Mutating a nanobody against a bacterial HRDC domain-containing protein

The target was an HRDC domain-containing protein from Pseudomonadota.

Target sequence: MSRRQAGHFDDPDSERLWEALRSCRRRIAEEQGVPPYVIFHDTTLMAMVEARPRSLSEMSGISGVGARKLELYGGEFIAAIAEHEIGYEDPP

Starting nanobody (both chains numbered sequentially): QVQLQESGGGLVQAGGSLRLSCAASGRTNSDYIIGWFRKAPGKEREFVAAIIWDTDFAYYADSVKGRFAFSRDNAKNTVYLQMNSLKPEDTAVYYCVAKDISYGSRSRGGRKRYWGQGTQVTVSS

Co-folded model of the target and the binder:
């Protein structure tokens, strides 16, 4: 149903993580009544896909994640990444 | 190659407890995320909980927070999911899953997820 033929990442697993992080951002942005880029820019989310931070310390090293945004949103995005890492996509 | 063996499922009355085990064999000294998904008839597979092996940092779905808890035994390469205050809604086949999340983020997008065969948990009212 939601299969993509091309996207920001050639790796399908990374593309699914990208989509999950965008969904997480959209939910928070809607709750706060702000545009999504106020939460994090696309480039910041893409850096999260590449680094897949596992802790607030690792998250703090990502460009675009300042101390305030880390405090406000860091835990929620780390949780989204962790849930994705063990994912429920079809096993081989 | 990692192999996962689940155990600890069964039939229990509402309000009761079970402890699931997931034994991992073939694991090297890599950092793993290990967790549980569950599948009930007519529903999509649902994330339950996960733990990062080396840090003991655990994540729980909202529906199980406060009722389910991880523990582990490094000598046996086993994680445990203590399930307390069980509800009929917890009835499902529970699958253990693991993925190597060690340093080297570029390669993590292509790493294999390992799944167990599942263990049935049935909670009667």
């Amino acid at each position: 149903m939601s299969r993509r033929q091309a996207g920001h990442f050639d790796d399908p697993d990374s593309e699914r993580l990208w989509e999950a992080l965008r969904s997480c951002r959209r939910r928070i942005a809607e709750e706060q009544g702000v545009p999504p880029y106020v939460i994090f820019h696309d480039t910041t989310l893409m850096a999260m896909v590449e680094a897949r931070p596992r802790s607030l310390s690792e998250m703090s090293g990502i460009s675009g994640v300042g101390a305030r945004k880390l405090e406000l949103y860091g835990g929620e995005f780390i949780a989204a990444i962790a849930e994705h890492e063990i994912g429920y996509e079809d096993p081989p | 190659q990692v192999q996962l063996q689940e155990s600890g499922g069964g039939l229990v009355q509402a309000g009761g407890s079970l402890r699931l085990s997931c034994a991992a064999s073939g694991r090297t000294n890599s950092d793993y995320i290990i967790g549980w998904f569950r599948k009930a008839p007519g529903k999509e597979r649902e994330f339950v909980a996960a733990i990062i092996w080396d840090t003991d940092f655990a994540y729980y779905a909202d529906s199980v927070k406060g009722r389910f808890a991880f523990s582990r035994d490094n000598a046996k390469n086993t994680v445990y999911l203590q399930m307390n205050s069980l509800k009929p809604e917890d009835t499902a086949v529970y699958y253990c899953v693991a993925k190597d999340i060690s340093y080297g983020s570029r390669s993590r997008g292509g790493r294999k997820r390992y799944w167990g065969q599942g263990t049935q948990v049935t909670v009667s009212s």

All structures and binding outcomes described here were computed by a prediction model, and none was measured experimentally.

1. I52K/G110S was predicted to be deleterious relative to the starting design. In CDR2, I52 had rested against the target's R54, whereas G110 in CDR3 had no consistent partner. The variant could not be placed reliably on the target. Lysine may have been repelled by the arginine's positive charge.

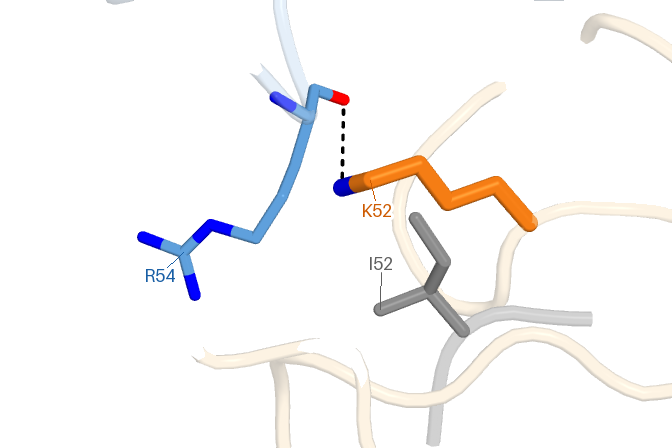
I52K beside target R54, with the old side chain gray, the new one orange and the target blue. These views use one predicted model apiece and draw its polar contacts as dashes; only those that persist from model to model count as bonds in the text.

2. F57L/R108F/G109H was expected to give a weaker binder, and its position on the target was uncertain. CDR3's R108 had lain against target R52 and hydrogen-bonded to the backbone of target A51 and R52, bonds that a phenylalanine side chain cannot make. F57 in CDR2 and G109 in CDR3 had made only glancing contacts.

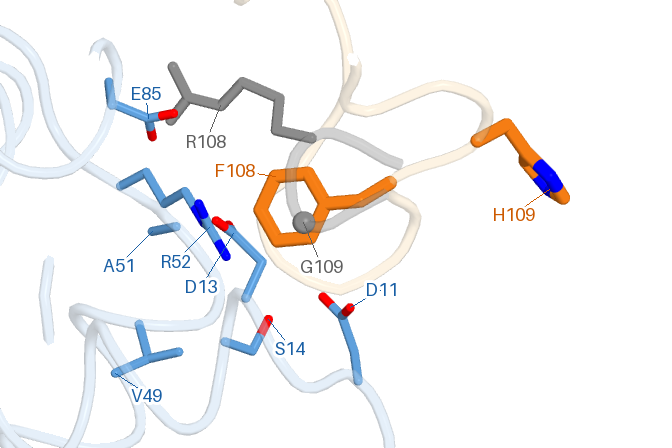
R108F/G109H, overlaid on the earlier pose, with target D11, D13, A51 and R52.

3. The CDR1 mutations D31E/I33F were predicted to be deleterious. D31 had formed a salt bridge with target R54, and I33 had sat against target A82 and I86. No dependable pose emerged. Both replacements preserved the chemistry but added size, suggesting limited room at one site or both.

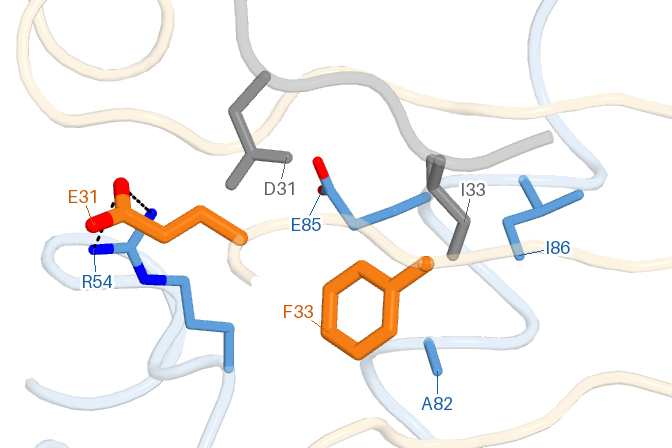
D31E/I33F with target R54, A82, E85 and I86.

4. V97L/G110S, in CDR3, yielded an expected weaker binder with no settled pose. V97 had been part of the hydrophobic surface around target I86, which the longer leucine may have crowded. However, G110S was also present in design 1 and could have contributed to both results.

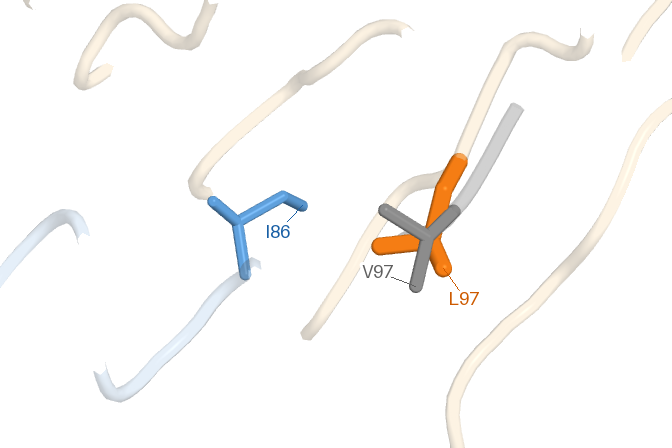
V97L beside target I86.

5. A weaker binder was also expected from the CDR3 mutations S105I/R113T. S105 had merely grazed target E50, but R113 had paired with target D13, touched I86 and hydrogen-bonded to the backbone of H84 and E85. Threonine lacks arginine's charge and reach, which may be why the binding geometry became uncertain.

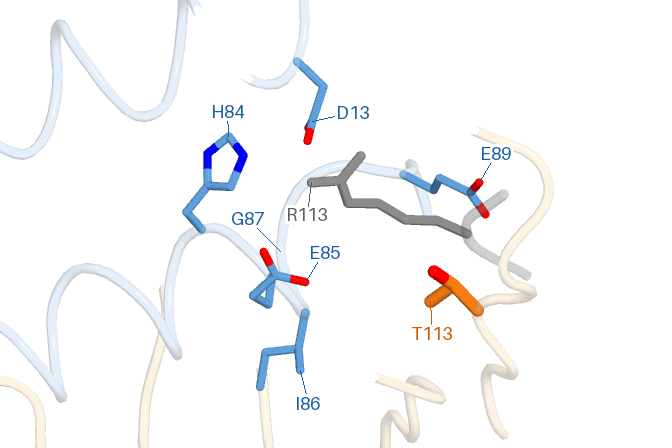
R113T with target D13, H84, E85 and I86.

6. I52D/S105P/G109A was predicted to be neutral, so the starting design remained the running best. D52 replaced a packing contact with a salt bridge to target R54, and P105 settled against target A51 and R52, while A109 had no stable contact. Elsewhere, binder D54 paired with target R54 and binder R108 with target E85. These additions evidently brought no net advantage.

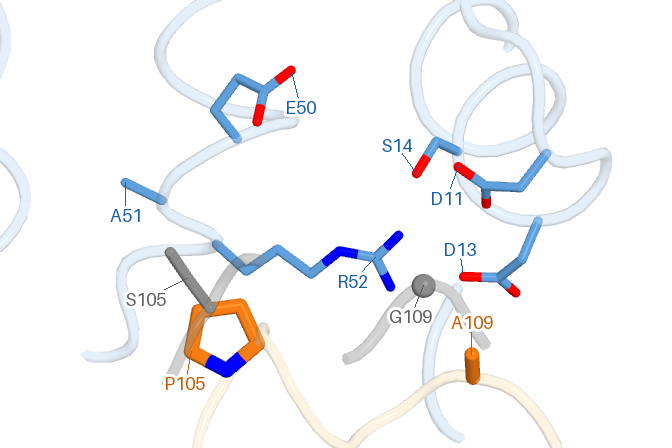
S105P/G109A with target D11, D13, E50, A51 and R52.

7. D31N/R113Y was predicted to be strongly deleterious. It removed the charges that had paired binder D31 with target R54 and binder R113 with target D13, and the complex could not be modelled reliably. The combined loss of these salt bridges was a plausible cause.

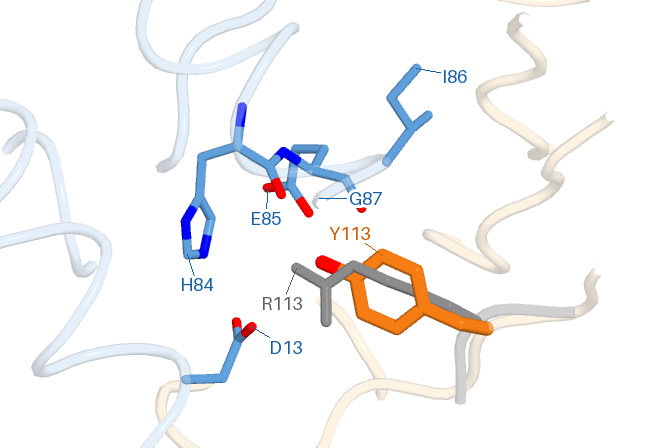
R113Y, overlaid on the earlier pose, with target D13, H84, E85 and I86.

8. With I34P/R106K, a much weaker binder was expected. I34 in CDR1 had no regular target contact and R106 in CDR3 only brushed target E50, so contacts did not explain the result or the uncertain pose. Proline may instead have distorted the strand supporting its neighbour I33.

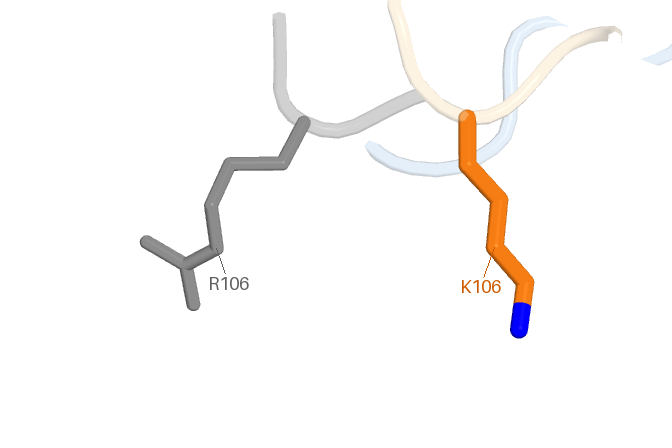
R106K, overlaid on the earlier pose, with no target residue close enough to draw.

9. G35F/R108Q/G109K proved strongly deleterious in the prediction and left no trustworthy pose. G35, at the end of CDR1, had lain at the fringe of target I86, where a phenyl ring might not fit. In CDR3, glutamine displaced the arginine bonded to the target backbone, and lysine added charge at a site near target D11, D13 and R52.

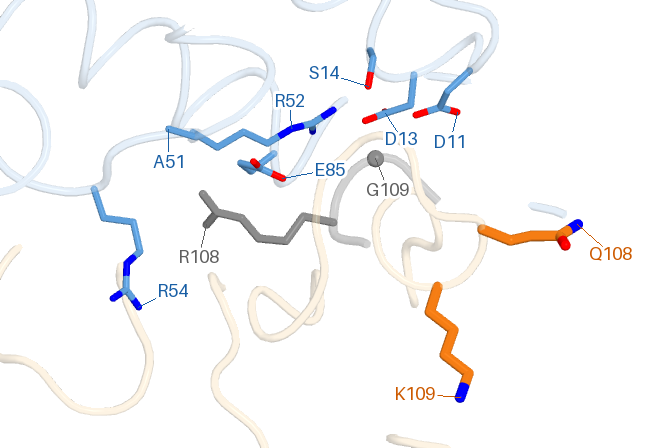
R108Q/G109K, overlaid on the earlier pose, with target D11, D13, A51, R52 and R54.

10. G35V/R113S was likewise expected to be a far weaker binder, again without a clear placement. Serine could not reproduce R113's salt bridge to target D13, and valine added bulk near target I86. Together with design 9, this hinted that binder position 35 had little room for a side chain.

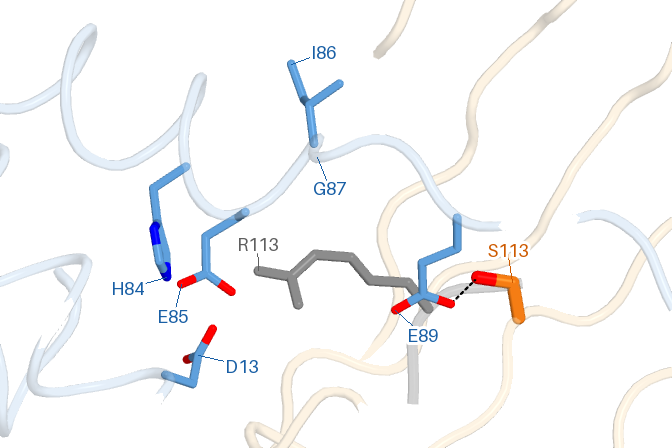
R113S with target D13, H84, E85 and I86.

11. D54R/I101L/S105P was predicted to be beneficial and became the running best. Binder position 54 in CDR2, previously without a steady partner, now formed a salt bridge to target E58, despite lying near the target's own R54. In CDR3, L101 kept isoleucine's contacts with target R54 and E85, and P105 leaned on target D13 and R52. The pose shifted, bringing binder T55 against target S55 and into a hydrogen bond with the target R54 backbone, while binder R113 lost its bond to target E85. No one mutation could be credited.

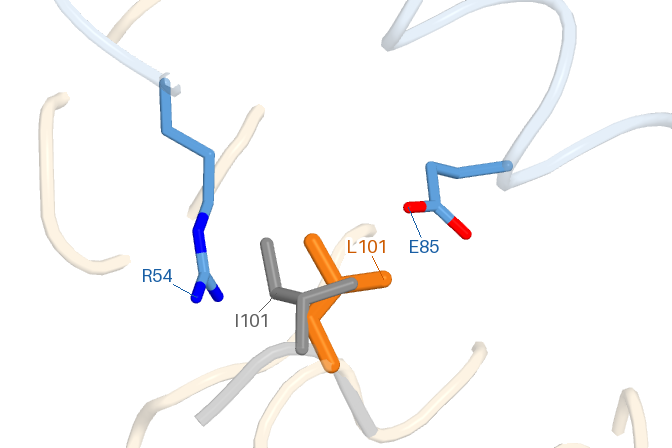
I101L with target R54 and E85.

12. Against this new running best, I52D/T55G was expected to be a weaker binder. D52 added a salt bridge to target R54, but glycine surrendered T55's backbone hydrogen bond to that residue and its contact with target S55. The charge pair may not have compensated for those losses or for a more flexible CDR2.

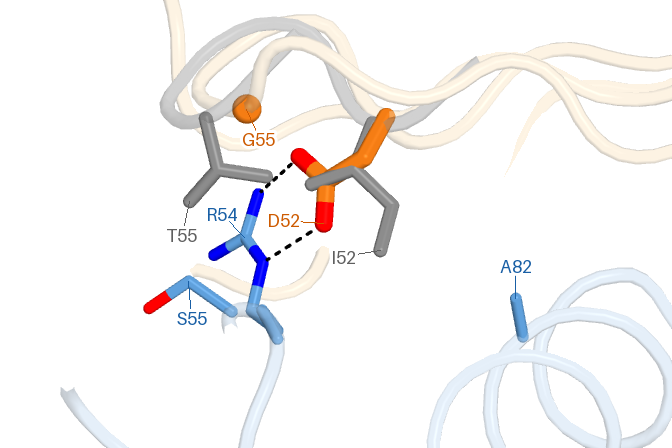
I52D/T55G with target R54, S55 and A82.

13. The CDR3 pair K99R/R111Y was predicted to be deleterious. R99 retained lysine's salt bridge and backbone hydrogen bond to target E85, but approached the like-charged target R52. Y111 hydrogen-bonded to target D11 and touched D13, giving up arginine's salt bridges to D13 and E85. Binder T55 also lost contacts. A poorer charge match seemed a likely explanation.

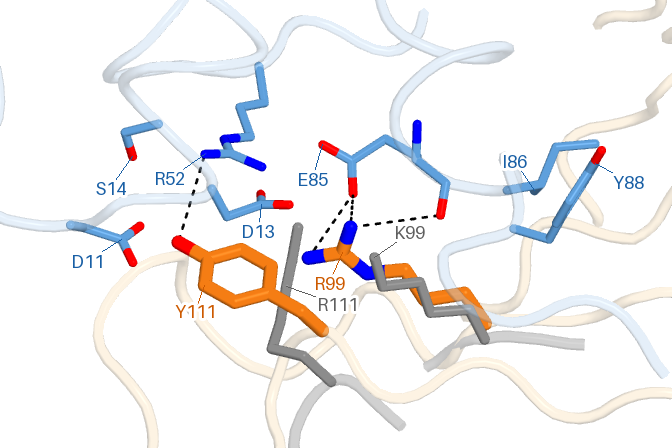
K99R/R111Y with target D11, D13, R52 and E85.

14. I52D/G109A produced an expected stronger binder and was carried forward as the running best. D52 again paired with target R54, while position 109 had no lasting contact as either glycine or alanine. Binder T55 lost its contacts with target R54 and S55 here too, so that loss alone could not explain design 12. The salt bridge may have helped, but the same mutations had appeared in the neutral design 6, indicating that context mattered.

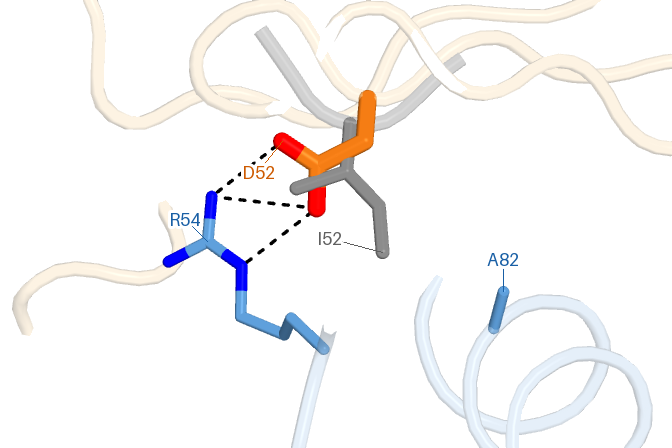
I52D with target R54 and A82.

15. R108H/R113E was predicted to be deleterious. By now CDR3 position 108 had no steady partner, and histidine found none. R113 had come to pair with target E89 and hydrogen-bond to the backbone of target I86 and Y88. Glutamate still bonded to the backbone in this loop, but placed a negative charge beside E89, probably turning attraction into repulsion.

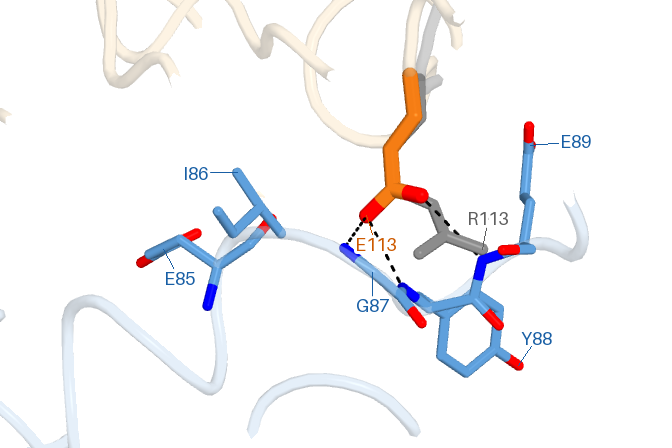
R113E with target I86, G87, Y88 and E89.

16. I33T/K99R was expected to give a weaker binder. The smaller, more polar T33 still touched target I86 but lost A82. R99 preserved the salt bridges to target D13 and E85 yet neared target R52, as in design 13. Reduced hydrophobic contact, charge repulsion or both may have been responsible.

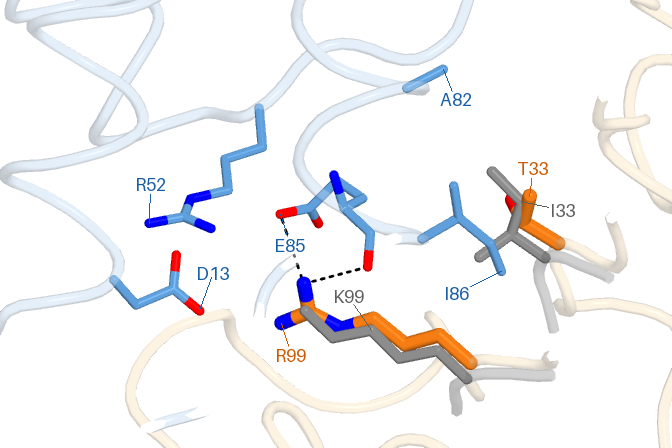
I33T/K99R with target D13, R52, A82, E85 and I86.

17. The predicted effect of F57S/G110E was neutral, and it was not retained. Serine gave up F57's contact with target S55, and position 110 remained without a regular partner. Binder R106 lost a salt bridge to target D10, while binder R45 and A50 gained contacts with target Y88 and I86, respectively. The phenyl ring appeared dispensable in this setting.

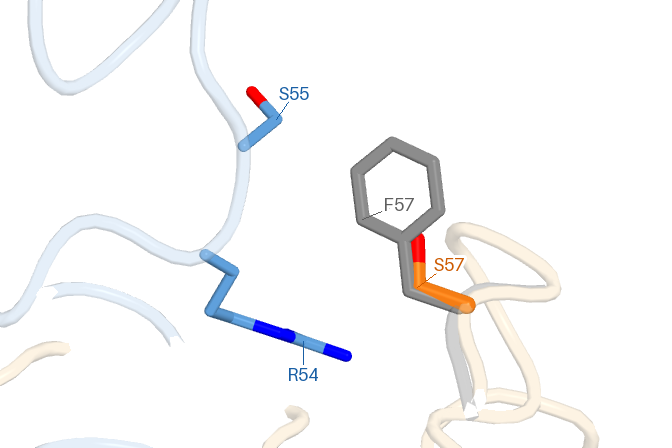
F57S with target R54 and S55.

18. I34M/D52Y was predicted to be beneficial and became the running best. M34, like isoleucine, only skimmed target I86. Y52 exchanged the salt bridge for contact with target R54 and A82 and a hydrogen bond to the A82 backbone. Binder T55 regained its bond to the target R54 backbone, although binder F37, F47 and Y59 shed some contacts. Tyrosine's ability to lie against an arginine while donating a hydrogen bond may explain the gain, but a contribution from M34 could not be excluded.

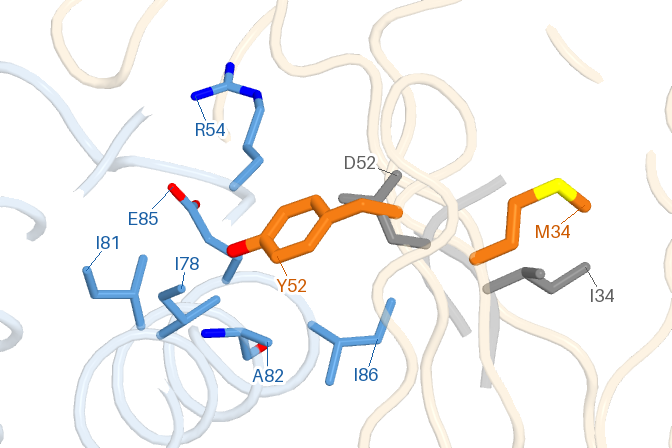
I34M/D52Y with target R54, A82, E85 and I86.

Design 18 was the best overall, carrying I34M/I52Y/D54R/I101L/S105P/G109A relative to the start. It was expected to be a much stronger binder, and its interface was modelled with confidence.

Final sequence: QVQLQESGGGLVQAGGSLRLSCAASGRTNSDYIMGWFRKAPGKEREFVAAIYWRTDFAYYADSVKGRFAFSRDNAKNTVYLQMNSLKPEDTAVYYCVAKDLSYGPRSRAGRKRYWGQGTQVTVSS

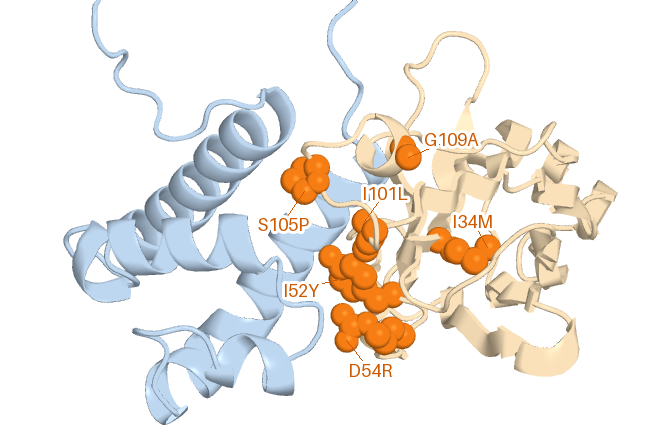
The final complex, with the target pale blue, the binder pale orange and side chains that differ from the start as orange spheres.

Because mutations were always combined, preferences at individual positions remained inferences. The predictions favored a compact hydrophobic surface around target I86, formed by binder I33, F37, F47, A50 and V97, with G35 left small. Around target R54, they favored an acid at binder position 31, an aliphatic residue at 101, threonine at 55 and tyrosine at 52, where aspartate had also served. Binder R54 reached the adjacent target E58, and P105 lay against target D13 and R52. The target's other acidic residues were best matched by positive side chains: in the final model, binder K99 met E85, R106 met D11 and E50, R111 met D90, and R45 and R113 met E89.

The predictions disfavored designs that replaced binder R113, enlarged positions 33, 35 or 97, made 33 polar or put proline at 34. They also argued against lysine at 52 and arginine at 99, each of which placed positive charge near a target arginine without gaining a new acidic partner.